Reshaping a minibinder for the pilus assembly protein CpaE

A phenylalanine sits on a strand of the target, with a second phenylalanine and a helical leucine nearby. This patch belongs to CpaE, a pilus assembly protein from Actinomycetes, of which the sequence here may be one domain. All structures and changes in binding are predicted; none has been measured.

Target: MLSTELARRLLDAGLNWSPLPGDRFVVDRPALGEEVFYLADMTVEVHTFVGGSVIGFNGVTEWALDSVNLEETLWLPREDQLRAVLGHDFVGLGMQGREYAVVALVEGASQTFVHPDAEEAYGLALLAVLRGRG

Starting binder, 87 residues: MPEIESAELIEADRYEKNGREIYSGIFLVRFDGRDYYVIIQVDRSKDYEVVFVAVTGMSEEQYEALKPALDEMIDELLSEFGEEWNQ

The predicted pose of the binder on its target:
Amino acid sequence: MLSTELARRLLDAGLNWSPLPGDRFVVDRPALGEEVFYLADMTVEVHTFVGGSVIGFNGVTEWALDSVNLEETLWLPREDQLRAVLGHDFVGLGMQGREYAVVALVEGASQTFVHPDAEEAYGLALLAVLRGRG
Amino acid sequence: MPEIESAELIEADRYEKNGREIYSGIFLVRFDGRDYYVIIQVDRSKDYEVVFVAVTGMSEEQYEALKPALDEMIDELLSEFGEEWNQ
């Protein structure tokens, strides 16, 4: 799993979170420690209760960003999400021994990022790419 | 089959964003002797529409068992701010 340290570096480098069901995040609150939250699928019908009160579920992703104060949340992108953000800067994925090797274009030059965890390797590549985009 | 053993509201917040009033609760929920955290947020401006739910490490079966209990958890959250909705 992508480390919270690297996830914070990605945030500081300009990675934006557009929340989707199943996305992982942590909340910076002492009571929660380092518990990892998963955004639930909120696509449900509106319910009407006796007495006229209504409670409904809506999968509006814009509200997910507003729901948990953005200052207090840190997105933990998955491997596929990191790969998607890299986009055209992604060159390839390979192995160096028992480590994953992600190759990406950083300011037009190929660089290799190696880590035993694939998500961490992708994250390191994305960090370099984001910092290069300025 | 899985049943919630307890659900405790541990933090409650209210804030306004983009002209909407959001009530946010963090719950400590116990299933089968294990603790899980649940965040529930509702939009008071839209008749308490649930706009956000997030959970820690629940199985899909446990999450499905959580859904029917959400109404009671929302009621507890609203009571922290002196609001109630008829059941």

The binder initially lays its fourth strand against target Y38 and A40, covers target F37 with Y37, I39 and A54, and forms salt bridges from E11 and D13 to target R29. Each candidate adds mutations to the best design so far. Residues belong to the binder unless marked as the target's.

The first candidate carries N18D, V51I and E84S, and is predicted to match the starting design. Position 51, on the fourth strand, loses its contact with target W63, while loop positions 18 and 84 had little or no contact to lose. The W63 contact seems dispensable, and the mutations are not kept.

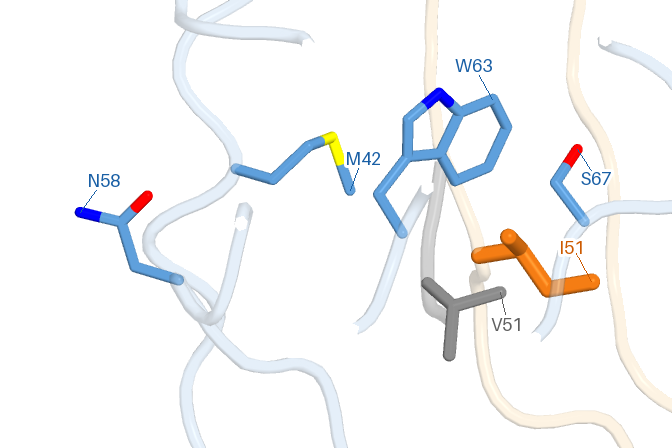
V51I near target M42, N58, W63 and S67, with the old side chain gray, the new one orange and target residues blue. Only one of the repeated predictions is pictured each time, with dashes for its possible hydrogen bonds; the text follows the consensus of the predictions, so the two can differ.

For I39L, Y48E and F52V, the predicted binding outlook is positive. L39, on the third strand, reaches both F25 and F37 of the target, where isoleucine reached only F37. V52 gives up target F25 and V68 but keeps target L39, and E48 is peripheral. The binder shifts, and D47 and E49 gain backbone hydrogen bonds to target H47 and E45. Less bulk at 52 may let the strands pair further, although no mutation is tested alone. This becomes the best design so far.

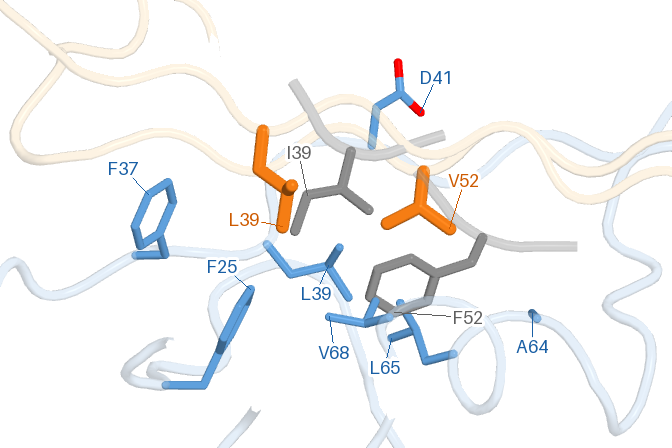
F52V and I39L with target F25, F37, L39 and V68.

The K17R, R20D, Q41R and A54V variant is predicted to leave the binder far less able to bind. No reliable complex emerges, so only the old contacts offer clues. Q41 hydrogen-bonded to target S67, and A54 nestled against target F25, F37 and L39; larger side chains may fit neither place. Positions 17 and 20 made little or no contact.

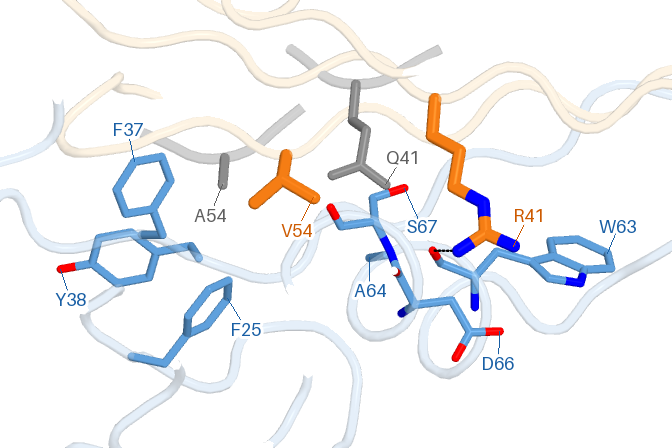
Q41R and A54V with target F25, F37 and S67.

Given E11W, D13I, I22S and V50W, the binder is predicted to bind worse. Both first-strand salt bridges to target R29 disappear, though W11 still rests against it, and S22 loses target S67. W50 adds a contact with target W63, but extra hydrophobic surface seems a poor exchange for charge pairing with the arginine.

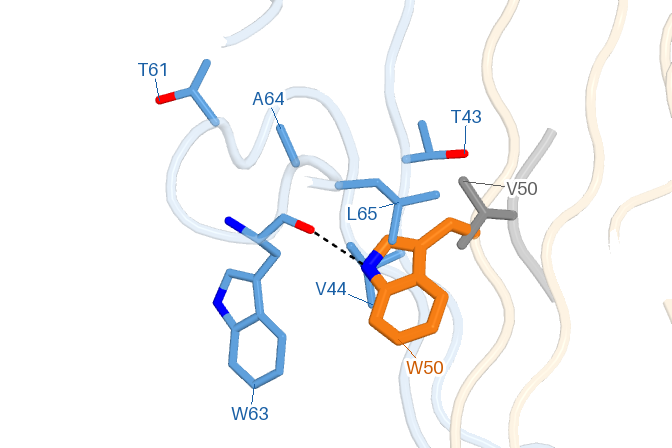
V50W with target V44 and W63.

The binder with K17E, Y37I, D47L and V55I is predicted to underperform the best design so far. I37 still meets target L32 and F37 but no longer reaches target E35, as the longer tyrosine did. Positions 47 and 55 keep their backbone bonds and 17 remains marginal, so lost coverage at 37 is one plausible cause.

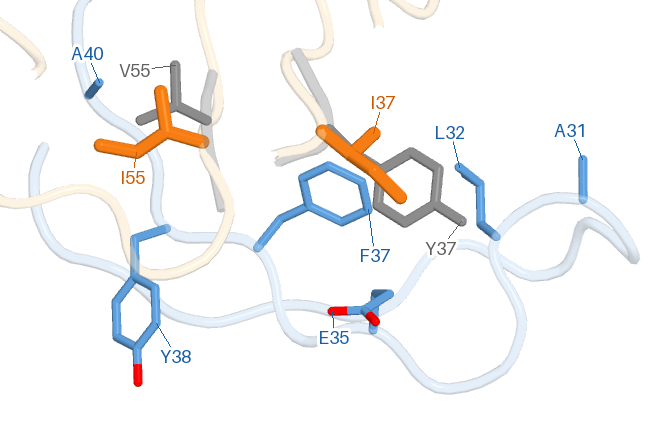
Y37I and V55I with target L32, E35, F37, Y38 and A40.

With L39S and Q41M, the computed outlook for binding is strongly negative, and the binder cannot be placed with confidence. Serine is likely too small and polar to replace leucine against the target's phenylalanines, and methionine lacks the amide with which Q41 bonded to target S67. Either loss could be responsible.

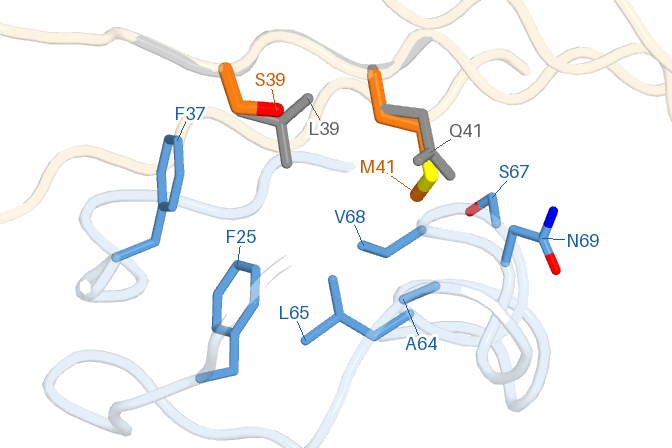
Q41M and L39S, laid onto the earlier pose, with target F25, F37 and S67.

A candidate combining Y15F, L39Q and V51I is expected to be much less able to bind, and yields no dependable structure. F15 lacks the hydroxyl suited to bonding with the backbone of target S67, while Q39 brings a polar amide to an aromatic patch. V51I was tolerated earlier, albeit before the binder shifted, so suspicion falls on the other two.

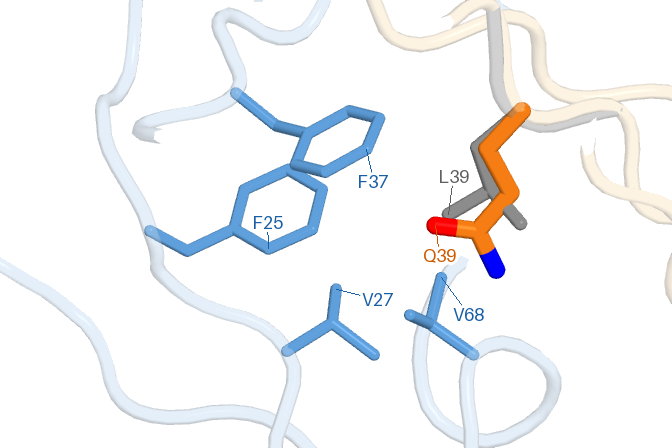
L39Q, laid onto the earlier pose, with target F25, V27 and F37.

If the binder receives L39K, V51A and A54I, it is expected to bind far worse. Its position is again uncertain. Lysine would bury a charge against target F25 and F37, and isoleucine could crowd the same rings. Alanine at 51 could still bond to the backbone of target T43, but favors a strand less than valine does.

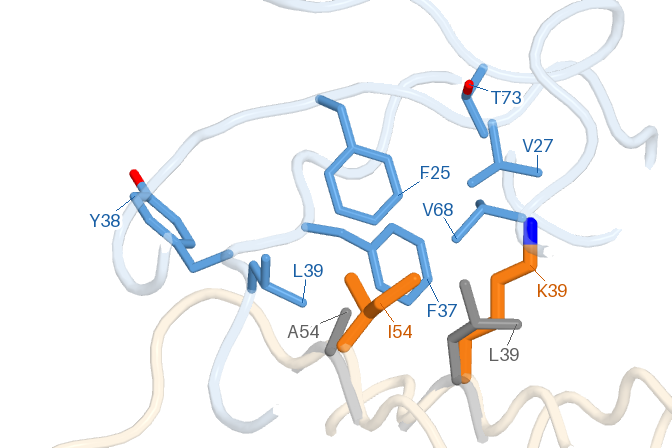
A54I and L39K, laid onto the earlier pose, with target F25, F37 and L39.

The candidate with I26V, Y37I, V50P and Q62E is predicted to fall far below the best design so far, with no trustworthy arrangement. Both I26, on the second strand, and Y37 touched target L32, and both shrink. Proline, which lacks a backbone NH, may also distort the fourth strand beside target V44. Q62 lay away from the interface.

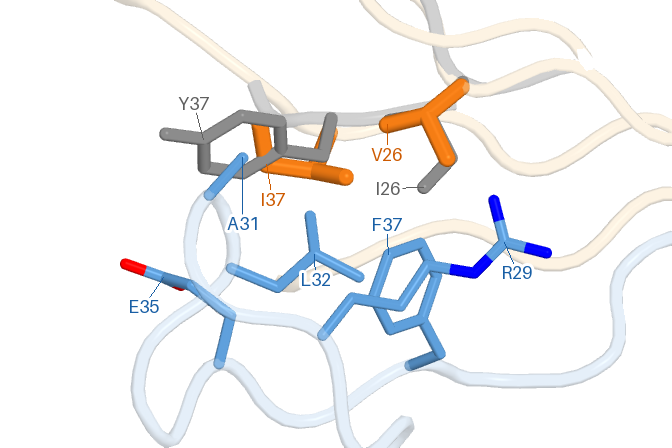
Y37I and I26V, laid onto the earlier pose, with target L32, E35 and F37.

For L39Q with E48L, the predicted outlook is sharply negative, and no convincing complex forms. E48 only grazed target E45, V46 and H47, whereas L39 lay against the phenylalanines. Every candidate with a polar residue at 39 has fared this way, suggesting that the position needs a hydrophobic side chain.

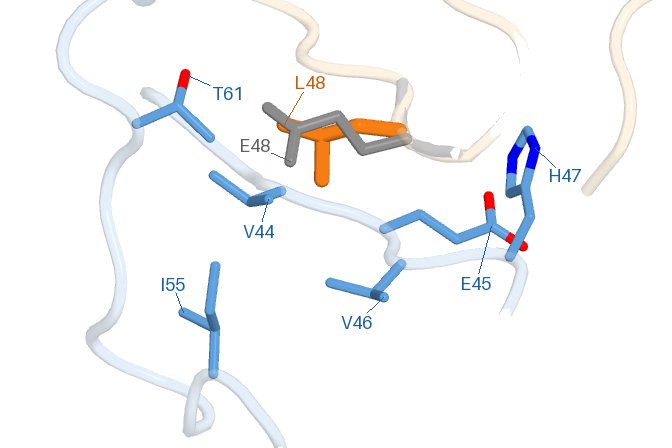
E48L, laid onto the earlier pose, with target E45, V46 and H47.

The V55H and L70I variant is predicted to leave the binder better able to bind. H55 keeps the backbone bond to target Y38 but loses target A40, and helix position 70 makes no lasting contact before or after. Elsewhere, Y15 gains a hydrogen bond to target R29, and Q41 one to the backbone of target E71. The benefit may therefore be indirect. Both mutations are carried forward.

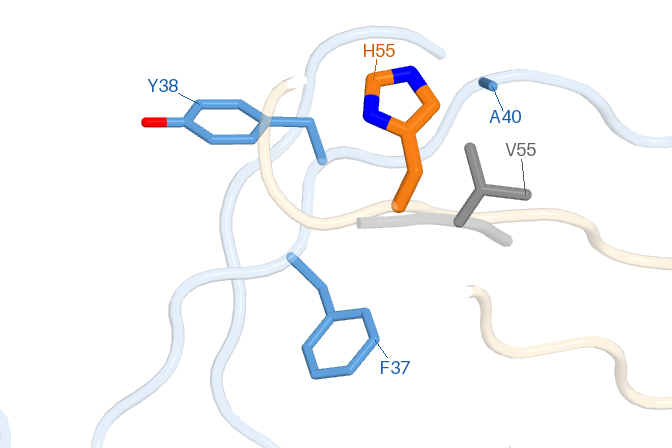
V55H with target F37, Y38 and A40.

With D13E, K17R, Y37W and D75E added, the binder is expected to bind better. W37 spans target L32, E35 and F37 as tyrosine did, but with a broader ring. R17 keeps the salt bridge that lysine had by now made with target E71, and also lies against that residue. These gains may outweigh the salt bridge to target R29 lost at 13; position 75 is outside the interface. This is the new best design so far.

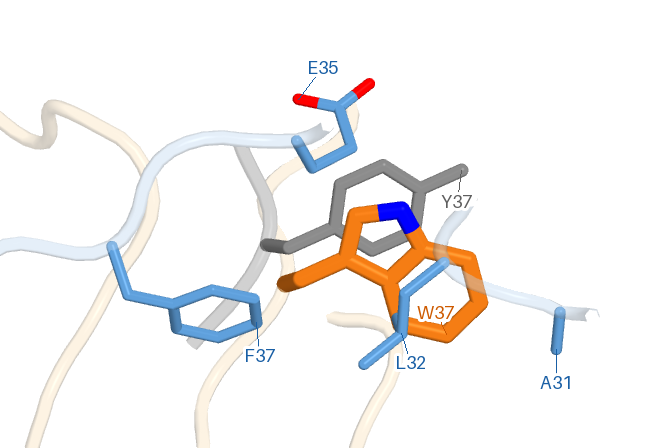
Y37W with target L32, E35 and F37.

The binder with D47N and V50S is predicted to match the best design so far. N47, in the loop before the fourth strand, loses target F49 but keeps the backbone bond to target H47, and S50 still touches target V44. Neither the charge at 47 nor hydrophobicity at 50 appears essential. The mutations are not adopted.

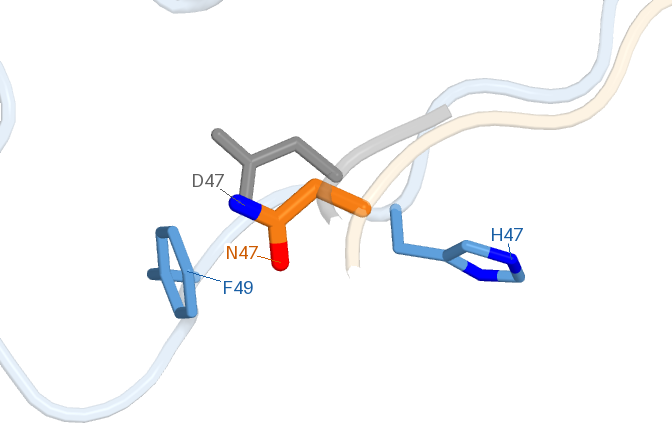
D47N with target H47 and F49.

For I26A and D47I, the modelled binding outlook is negative. I47 preserves the aspartate's contacts, but A26 loses target R29 and scarcely reaches target L32. R17, I22 and Q41 also lose contacts with target E71. Trimming 26 may loosen this side of the interface, though isoleucine may also suit the loop poorly.

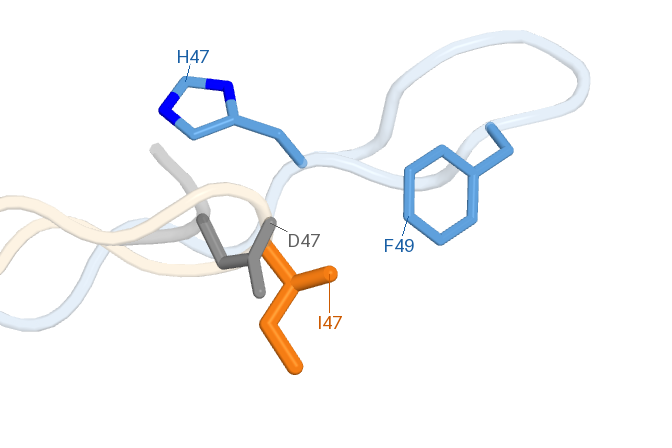
D47I with target H47 and F49.

The E49Q and Y63I variant is expected to be less able to bind. Glutamine removes a like-charge pairing with target E45, but the binder shifts and the backbone bond to that residue is lost. On the helix, I63 cannot reproduce the tyrosine's hydrogen bond to target D41 or its contact with target A40. Either mutation could drive the shift.

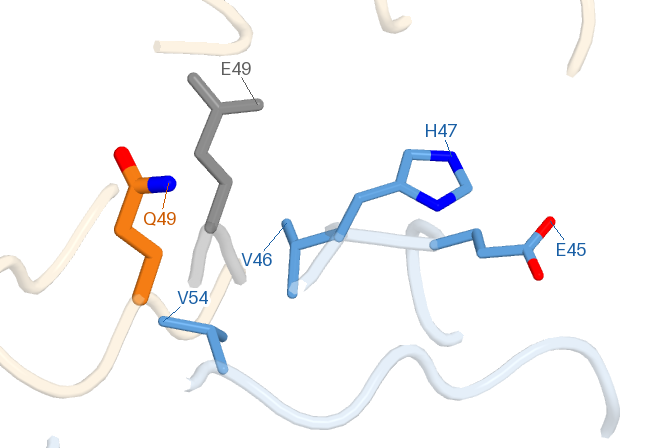
E49Q with target E45, H47 and V54.

Given R17K, I26M, D47G and H55L, the binder is predicted to bind far worse. M26 trades target R29 for F37, G47 loses target F49, and L55 regains target A40. The binder shifts, and positions 15, 17 and 22 all leave target E71. Losing that cluster, including its salt bridge, may explain the drop.

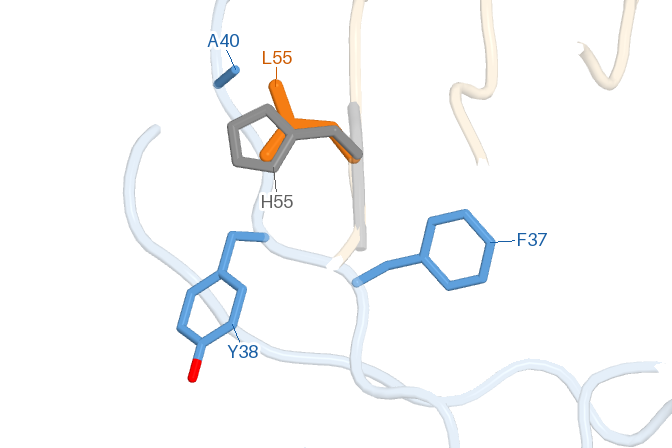
H55L, with the old binder laid onto the new pose, near target F37, Y38 and A40.

The binder with D43V, E49Q and D71E is predicted to underperform the best design so far. V43, on the third strand, gains target W63, and position 71 remains out of contact. Q49 keeps its backbone bond to target E45 but loses target H47, while contacts with target E71 and N69 fall away. Relieving the apparent repulsion at 49 has brought no net gain in either setting.

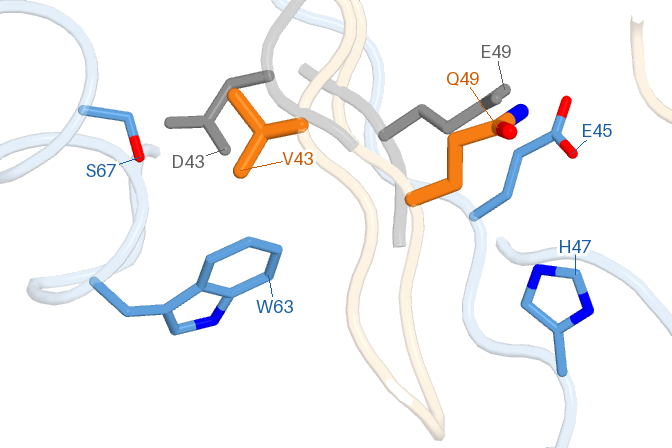
E49Q and D43V with target E45, H47 and W63.

The best design overall carries D13E, K17R, Y37W, I39L, Y48E, F52V, V55H, L70I and D75E. It is predicted to bind far better than the starting design, with a confidently modelled interface.

Final binder: MPEIESAELIEAERYERNGREIYSGIFLVRFDGRDYWVLIQVDRSKDEEVVVVAHTGMSEEQYEALKPAIDEMIEELLSEFGEEWNQ

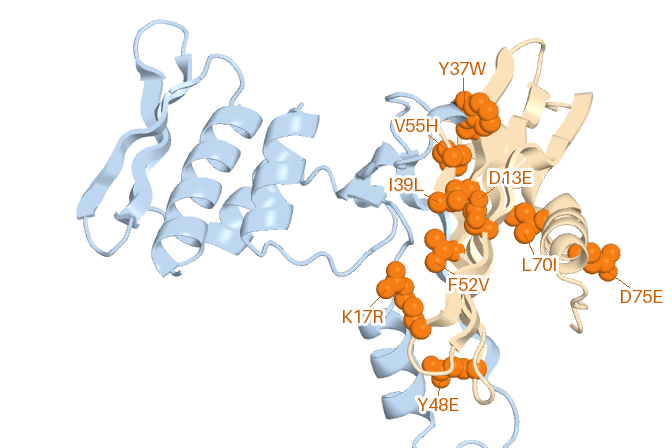
The final complex, with the target pale blue, the binder pale orange and mutated side chains as orange spheres.

The predictions favor a binder that pairs backbone to backbone with the target from Y38 to H47, using positions 47, 49, 51, 53 and 55. Over target F25 and F37, they favor leucine at 39 and a small alanine at 54, with a compact valine nearby at 52. Target L32 is best covered by a large aromatic at 37 and isoleucine at 26. Around this core, the preferred polar partners are E11 for target R29, R17 for target E71, Q41 for the backbone of target N69 and E71, and Y63 for target D41.

Since the mutations came in groups, the cautions are inferences. The predictions disfavor polar residues at 39, bulk at 54, smaller side chains at 26 and 37, proline in the pairing strand, and replacement of Q41 or E49. New contacts with target W63 appear not to repay losses around target R29 and E71.